The starting design is an 87-residue minibinder set against the flagellar protein FlgN from Desulforamulus ferrireducens.

Target: MVQMESLFFKLKDILIKQQETVLELVSLAQEHTLAMKENNANQILAVVKQLENKSNILQTQDETRKEIQTELALSLGLPAESTLSHILQHTAQQKVVQEINDLSLTINNNLAQLKDILKLNDIMAKRGLMFTQQLKNIMQPKDNSTYQRSGEVVKQSGNRSLFDKSI

Starting binder: MSPEEKAAALAALVAADDDDGDDDGFFSDDDIEALLDYLESLPKRYIRALFLQYEIKRLIVRIINGDDDDDEEEIERELEFLRRLLQ

Co-folded model of the target and the binder:
């Protein structure tokens, strides 16, 4: 009884931390969208570093949640890989169980929002990459002109090349 | 050269394709070389950003669905494509 109640409070605590980290990731992903719209390369790099840091924190938090959830499942005589929904069905309706369910739903909704923002950011980063290649092509002429400048082919080429050159 | 100046230079360069403009004294040959060096570095920054976005998507899928393979296989294909772009 006391050990199981402690595990439910540990689960609630890690879910609260996950929710905070997911909200920070949503905010950072939205900042990333804006940085790409403005073509602000330094801001893009800064936001990517922050996204990387927060995503590593989220991964660690999720590993901790899985450990606590596995311990809860086993204490209830359930399979180690039981879902949170399944675990909550096997307990009495208590306030902490309702709070855990509400947190889980909120986290999943915010993760779905984050996934949608990342889809937009993927498109924008691909457009940025293509735009950069187009500008490089404009600013760096084709190196084929070096071979044409050596000149020997002009006399062997058709007369049309000579007319184009004189025009 | 600041990022804002580089963005302005890129916009001006695209706009100047319609104009028969010389270097109107705003961009020197040294400025153009600096812009080209900056442009050489940008593809890696965007590819790195794409890698991170796909890694975060994979983490999201694992949190929401557990180890659901369908979305994860698509993410792995995109990551492999990006790795080939770096070679």
């Amino acid at each position: 009884m006391v050990q199981m109640e402690s595990l439910f409070f540990k689960l609630k605590d890690i879910l609260i931390k996950q929710q905070e980290t997911v909200l920070e990731l949503v905010s950072l992903a939205q900042e990333h969208t804006l940085a790409m719209k403005e073509n602000n390369a330094n801001q893009i790099l800064a936001v990517v570093k922050q996204l990387e840091n927060k995503s590593n924190i989220l991964q660690t938090q999720d590993e901790t949640r899985k450990e606590i959830q596995t311990e809860l499942a086993l204490s209830l005589g359930l399979p180690a890989e039981s879902t949170l929904s399944h675990i909550l069905q096997h307990t009495a309706q208590q306030k902490v169980v309702q709070e855990i369910n509400d947190l889980s739903l909120t986290i999943n909704n915010n993760l779905a929002q984050l996934k949608d923002i990342l889809k937009l950011n993927d498109i924008m980063a691909k457009r940025g990459l293509m735009f950069t290649q187009q500008l490089k092509n404009i600013m760096q002429p084709k190196d084929n002109s070096t071979y044409q400048r050596s000149g020997e082919v002009v006399k062997q080429s058709g007369n049309r090349s000579l007319f184009d050159k004189s025009i | 050269m600041s990022p804002e100046e580089k963005a302005a230079a890129l916009a001006a360069l695209v706009a100047a394709d319609d104009d028969d403009g010389d270097d109107d004294g705003f961009f020197s040959d040294d400025d153009i070389e600096a812009l080209l060096d900056y442009l050489e570095s940008l593809p890696k920054r965007y590819i790195r950003a794409l890698f991170l976005q796909y890694e975060i998507k994979r983490l999201i899928v694992r949190i929401i669905n557990g180890d659901d393979d369908d979305d994860e296989e698509e993410i792995e294909r995109e990551l492999e494509f990006l790795r080939r772009l770096l070679q």

The binder's long second helix lies along FlgN's helices, offering leucines and isoleucines to a mostly hydrophobic surface. Binder K57 pairs with target D122, while binder E40, D71 and E78 reach target lysines. Every structure and outcome here is a computed prediction, untested by experiment. Each mutant is compared with the incumbent, the best design so far.

Q: Binder Y46, on helix 2, lies against target A125, G128 and L129. How does Y46E affect binding?

A: Favourably, in the prediction, and it becomes the incumbent. The glutamate keeps only L129, but the binder shifts, bringing its R45 to target L45 and its A49 to target V48. The benefit may come from that repositioning.

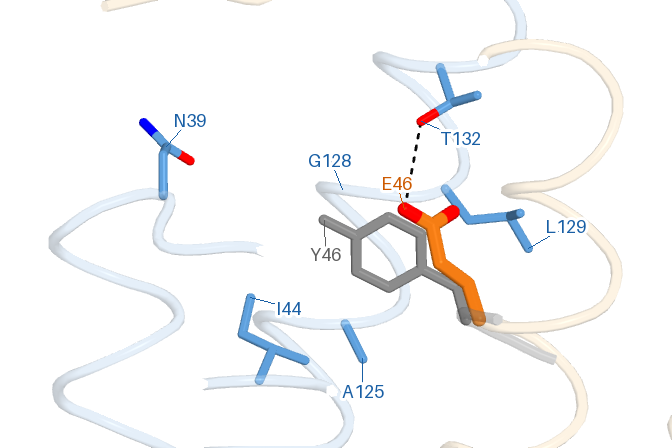
Y46E near target A125, G128 and L129, with the old side chain gray, the new one orange and target residues blue. Throughout, dashed lines are the polar contacts of just the one model drawn; the discussion ignores those that don't recur across predictions.

Q: Binder E40, on helix 2, now has no steady partner. Would binding be better or worse after E40L?

A: Far worse, the model says. The leucine meets target K136, the pose moves and binder A49 loses target V48. An acid probably suits that lysine's surroundings better, even without a lasting salt bridge.

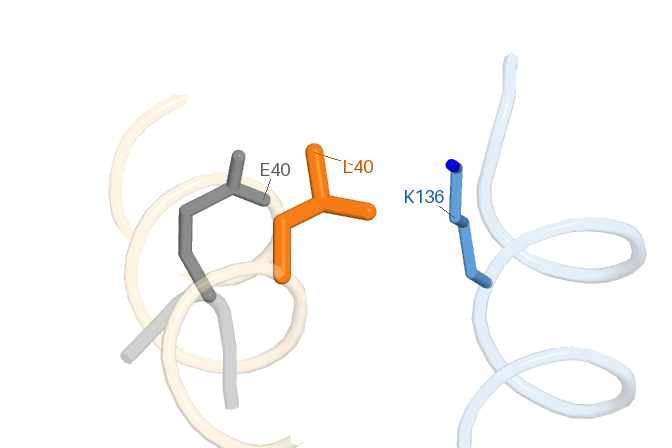
E40L beside target K136.

Q: Binder A7 in helix 1 touches nothing steadily, loop residue F26 meets target S166, and R45 meets target L45. Is A7Q/F26S/R45K worth ordering over the incumbent?

A: No, predicted binding drops. The binder moves and none of the new residues holds a contact. Losing the F26 and R45 contacts could explain it, though the mutations cannot be separated.

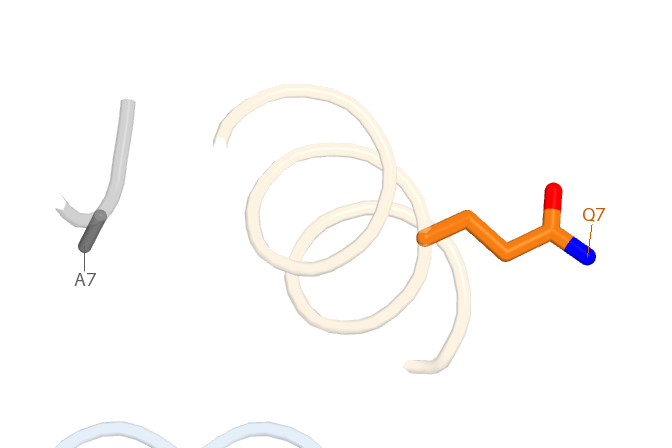
A7Q, with the old binder laid onto the new pose and no target residue close enough to draw.

Q: Binder P43, within helix 2, only grazes target L129 and T132. What happens with P43I?

A: Predicted binding improves, and the mutation stays. Isoleucine reaches target L129, T132, Q133 and K136. The binder also resettles, with helix 1 residues L10, A11 and V14 meeting target M139, F131 and L135. Isoleucine likely fills the space better while restoring the backbone hydrogen bond that proline cannot donate.

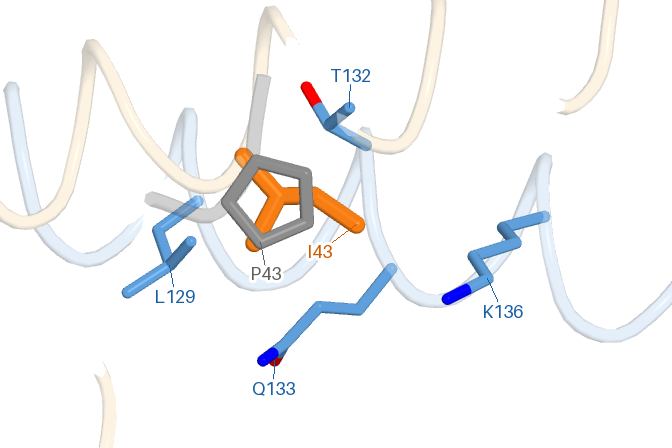
P43I among target L129, T132, Q133 and K136.

Q: Binder I56, on helix 2, contacts target L51, S55 and L118. Which way does I56L move binding?

A: Neither way, as modelled, so I56 stays. Leucine keeps target L118 and exchanges the others for L25, apparently an even trade.

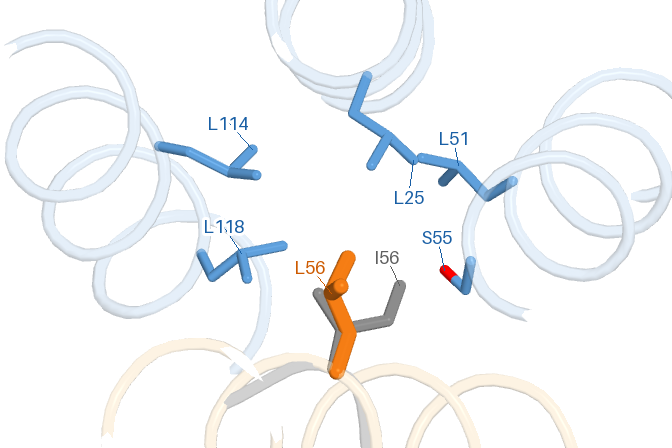
I56L with target L25, L51, S55 and L118.

Q: Binder V14 rests against target L135 and I138. What is the effect of V14I?

A: Neutral in the prediction, and it is not kept. Isoleucine only brushes the same pair, so its extra carbon seems to add nothing.

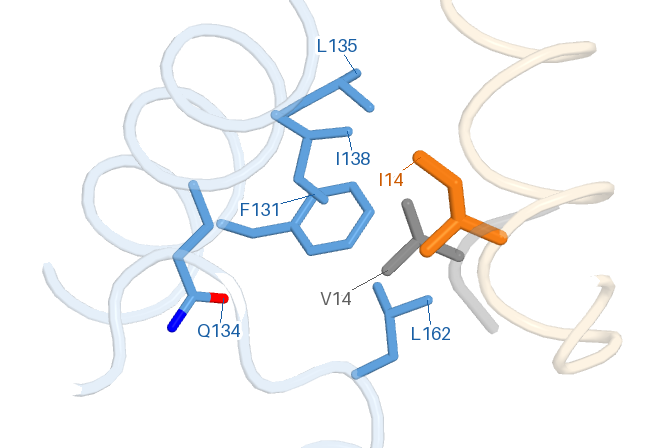
V14I near target L135 and I138.

Q: Binder L50, on helix 2, sits against target A125 and K126. Better or worse after L50I?

A: Neither: binding is expected to be similar, so L50 remains. Isoleucine adds target L129, but binder L10, A11 and V14 lose their contacts, perhaps cancelling the gain.

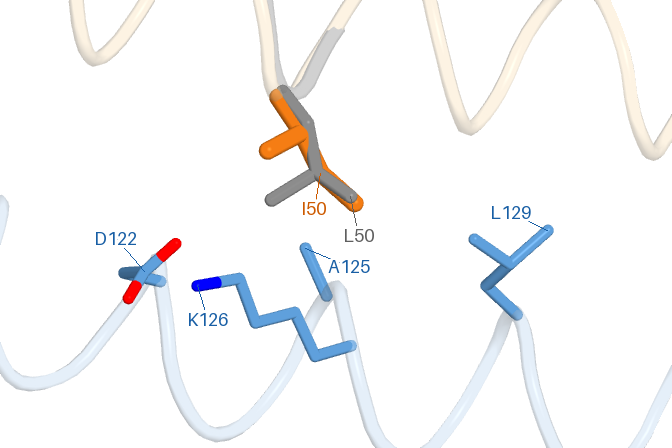
L50I with target A125, K126 and L129.

Q: On helix 2, binder E46 touches target L129 and hydrogen-bonds to T132. Binder Q53 touches target N121 and hydrogen-bonds to D122, while binder E55 has no steady partner. Does E46Y/Q53I/E55L beat the incumbent?

A: Yes, predicted binding improves, and all three carry forward. The restored tyrosine covers target A125, G128 and L129, and I53 meets target L118, N121 and D122. Binder L55 makes no steady contact, while binder L39 gains target T132. Added hydrophobic contact may outweigh the lost hydrogen bonds, but no single mutation can take credit. Since Y46E helped earlier, the preference at 46 may depend on its neighbours.

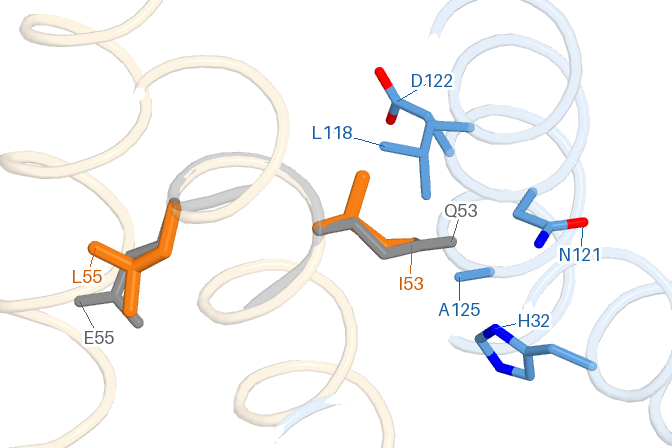
Q53I and E55L, with target H32, L118, N121 and D122.

Q: Binder A7 grazes target L135. On helix 2, binder L35 meets target M139, and binder L59 meets target L58 and Q59. What happens with A7W/L35I/L59E?

A: Predicted binding gets much weaker, and the model cannot place the binder reliably. A charge beside target L58 is a plausible cause, but so are the bulky tryptophan and the reshaped residue 35.

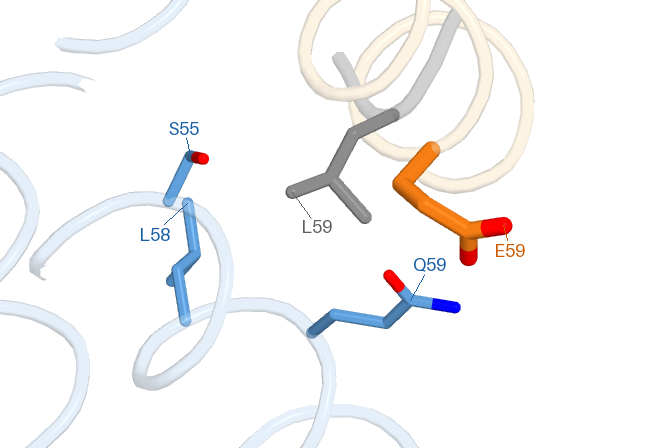
L59E near target S55, L58 and Q59, with the mutant laid onto the earlier design's pose.

Q: Binder L36, early in helix 2, contacts target K136, M139 and Q140. In which direction does L36G take binding?

A: There is no predicted change, and L36 stays. Glycine only skims K136 and Q140, while binder E40 picks up K136, possibly compensating.

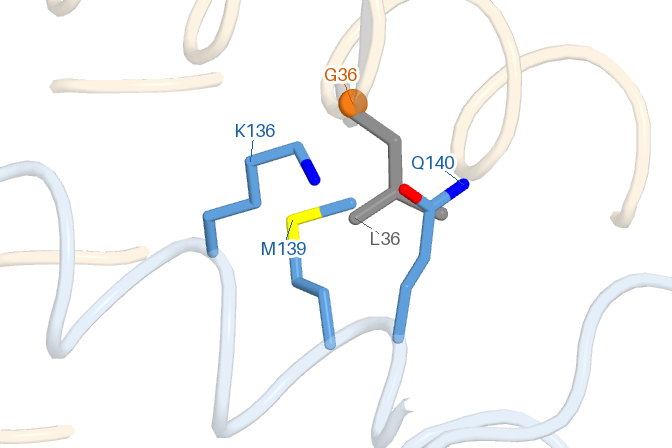
L36G beside target K136, M139 and Q140.

Q: Binder D24 sits in a loop without a steady target contact. How does D24E affect binding?

A: Computed binding is unaltered, so it is dropped. The longer acid finds no partner either.

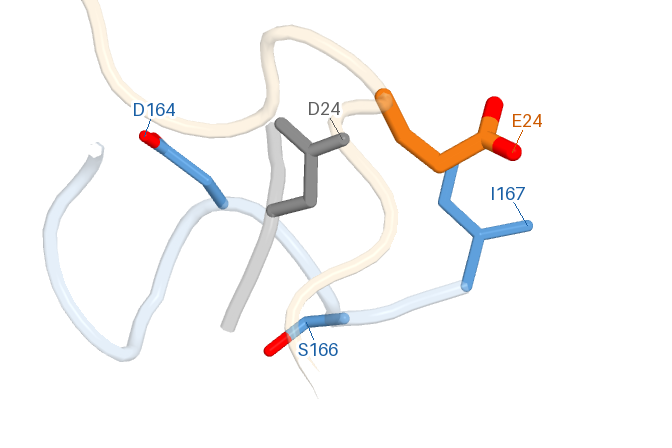
D24E near target D164, S166 and I167, with the old binder laid onto the new pose.

Q: Its loop neighbour, binder D23, is also unpartnered. Better or worse after D23E?

A: Predicted binding is similar, and D23 stays. The glutamate touches target L162, but an acid against a leucine probably offers little.

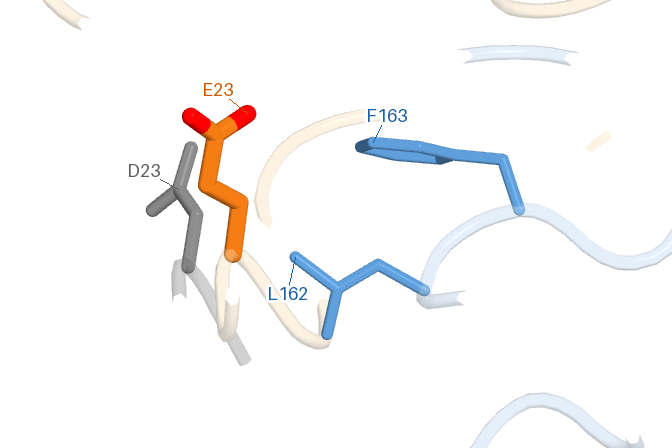
D23E near target L162 and F163.

Q: Binder L52, on helix 2, contacts target V48, L51 and E52. Would L52H be a better order than the incumbent?

A: No, it is predicted to bind about the same. Histidine keeps target V48 and E52. As the pose adjusts, binder L59 gains target S55 and binder V14 loses target L135. The site seems to tolerate some polarity.

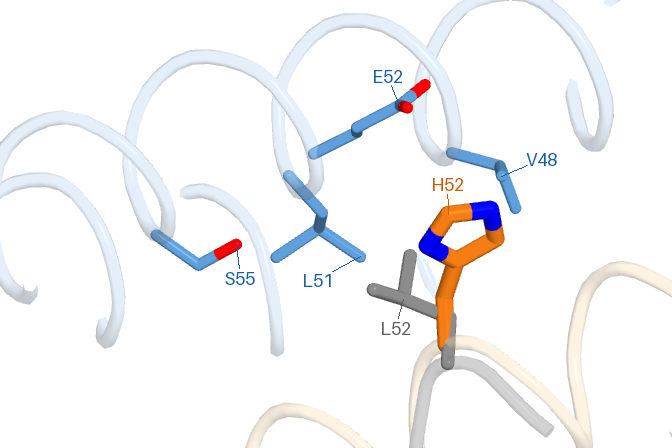
L52H with target V48, L51 and E52.

Q: Binder I32, near the start of helix 2, touches target M139. What happens with I32F?

A: Very little in the model, so I32 stays. The ring meets the same methionine, and binder E40 gains target K136. Either hydrophobic side chain appears adequate.

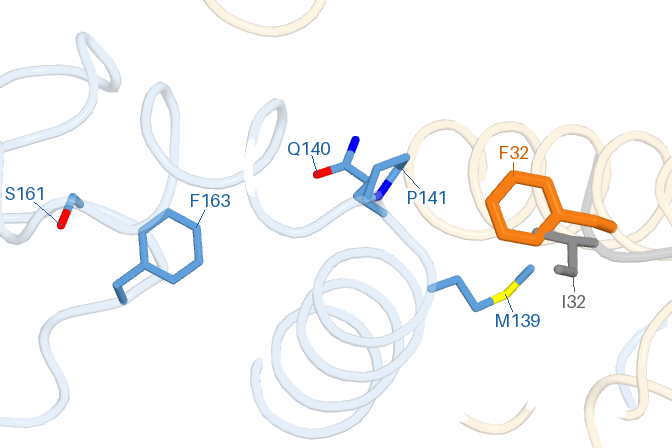
I32F near target M139, Q140 and P141.

Q: Binder A11 touches target F131, binder L52 touches target V48, L51 and E52, and binder E78 in helix 3 now has no steady partner. Which way does A11M/L52F/E78A move binding?

A: Downward, in the prediction, so it is dropped. M11 keeps target F131, F52 retains only target E52, and A78 stays unpartnered. Binder Y46 gains target I44, and binder R48 forms a salt bridge with target E52. The ring may fit poorly at 52, but either other mutation could be responsible.

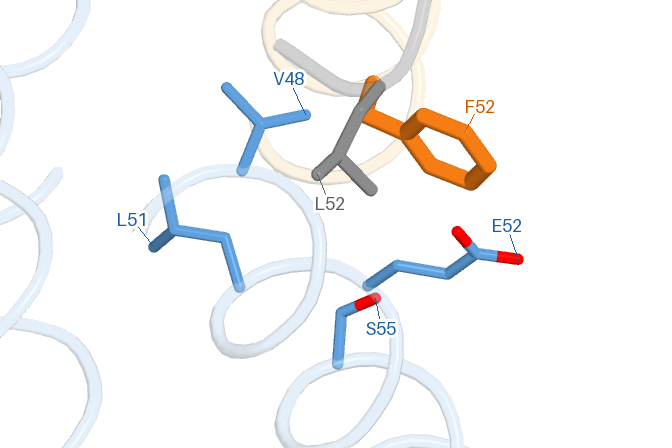
L52F with target V48, L51 and E52.

Q: Binder L10 meets target L135 and M139, and binder L52 has those same three partners. Binder I60, late in helix 2, meets target L111, L114 and K115. What is the effect of L10I/L52A/I60A?

A: Neutral, as computed, so the incumbent stands. I10 loses steady contact, A52 grazes target V48 and E52, and A60 keeps only target K115. Binder A11 and V14 also let go. In the shifted pose, however, binder L13, R48 and I53 gain target M139, E52 and H32 respectively, which may offset the losses.

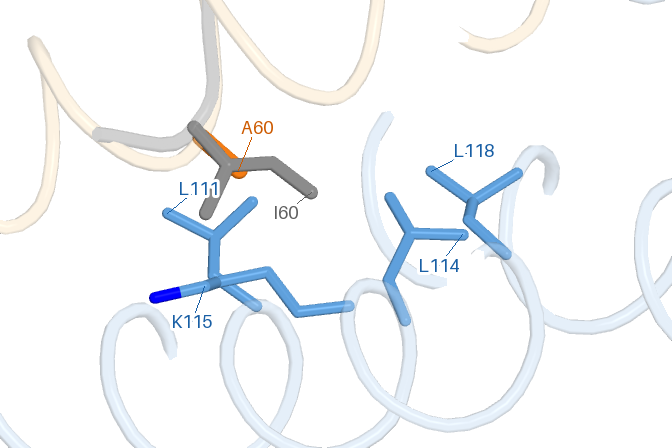
I60A with target L111, L114 and K115.

The best design overall is the starting binder with P43I/Q53I/E55L, its Y46 having been removed and restored. Its interface is confidently modelled, and it is predicted to bind far better than the start.

Final binder: MSPEEKAAALAALVAADDDDGDDDGFFSDDDIEALLDYLESLIKRYIRALFLIYLIKRLIVRIINGDDDDDEEEIERELEFLRRLLQ

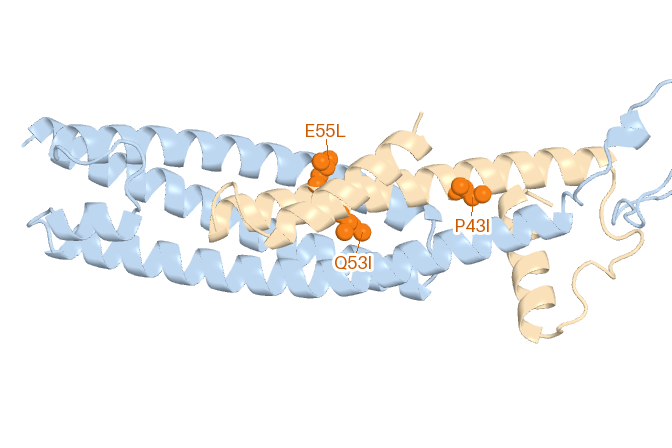
The final complex, with the target pale blue, the binder pale orange and side chains changed from the start as orange spheres.

The predictions favor a long helix with a hydrophobic face. Binder L39, I43, Y46, I47 and L50 cover FlgN from A125 to K136, and isoleucine over proline at 43 is a gain that stands on its own. Binder I53, I56, L59, I60 and I63 continue the face across target L118, L111 and L58, while helix 1 leans on target F131, L135 and M139.

They also favor polar partners for FlgN's charges: binder Y54 and K57 at target D122, binder D71 at target K115, and binder E40 at target K136. Similar hydrophobic swaps at binder 14, 32, 50 and 56 change little, and 36 and 52 allow some variety. Avoid leucine at 40, and be wary of the combinations that lost ground, particularly A7W/L35I/L59E, which puts a charge into the hydrophobic face.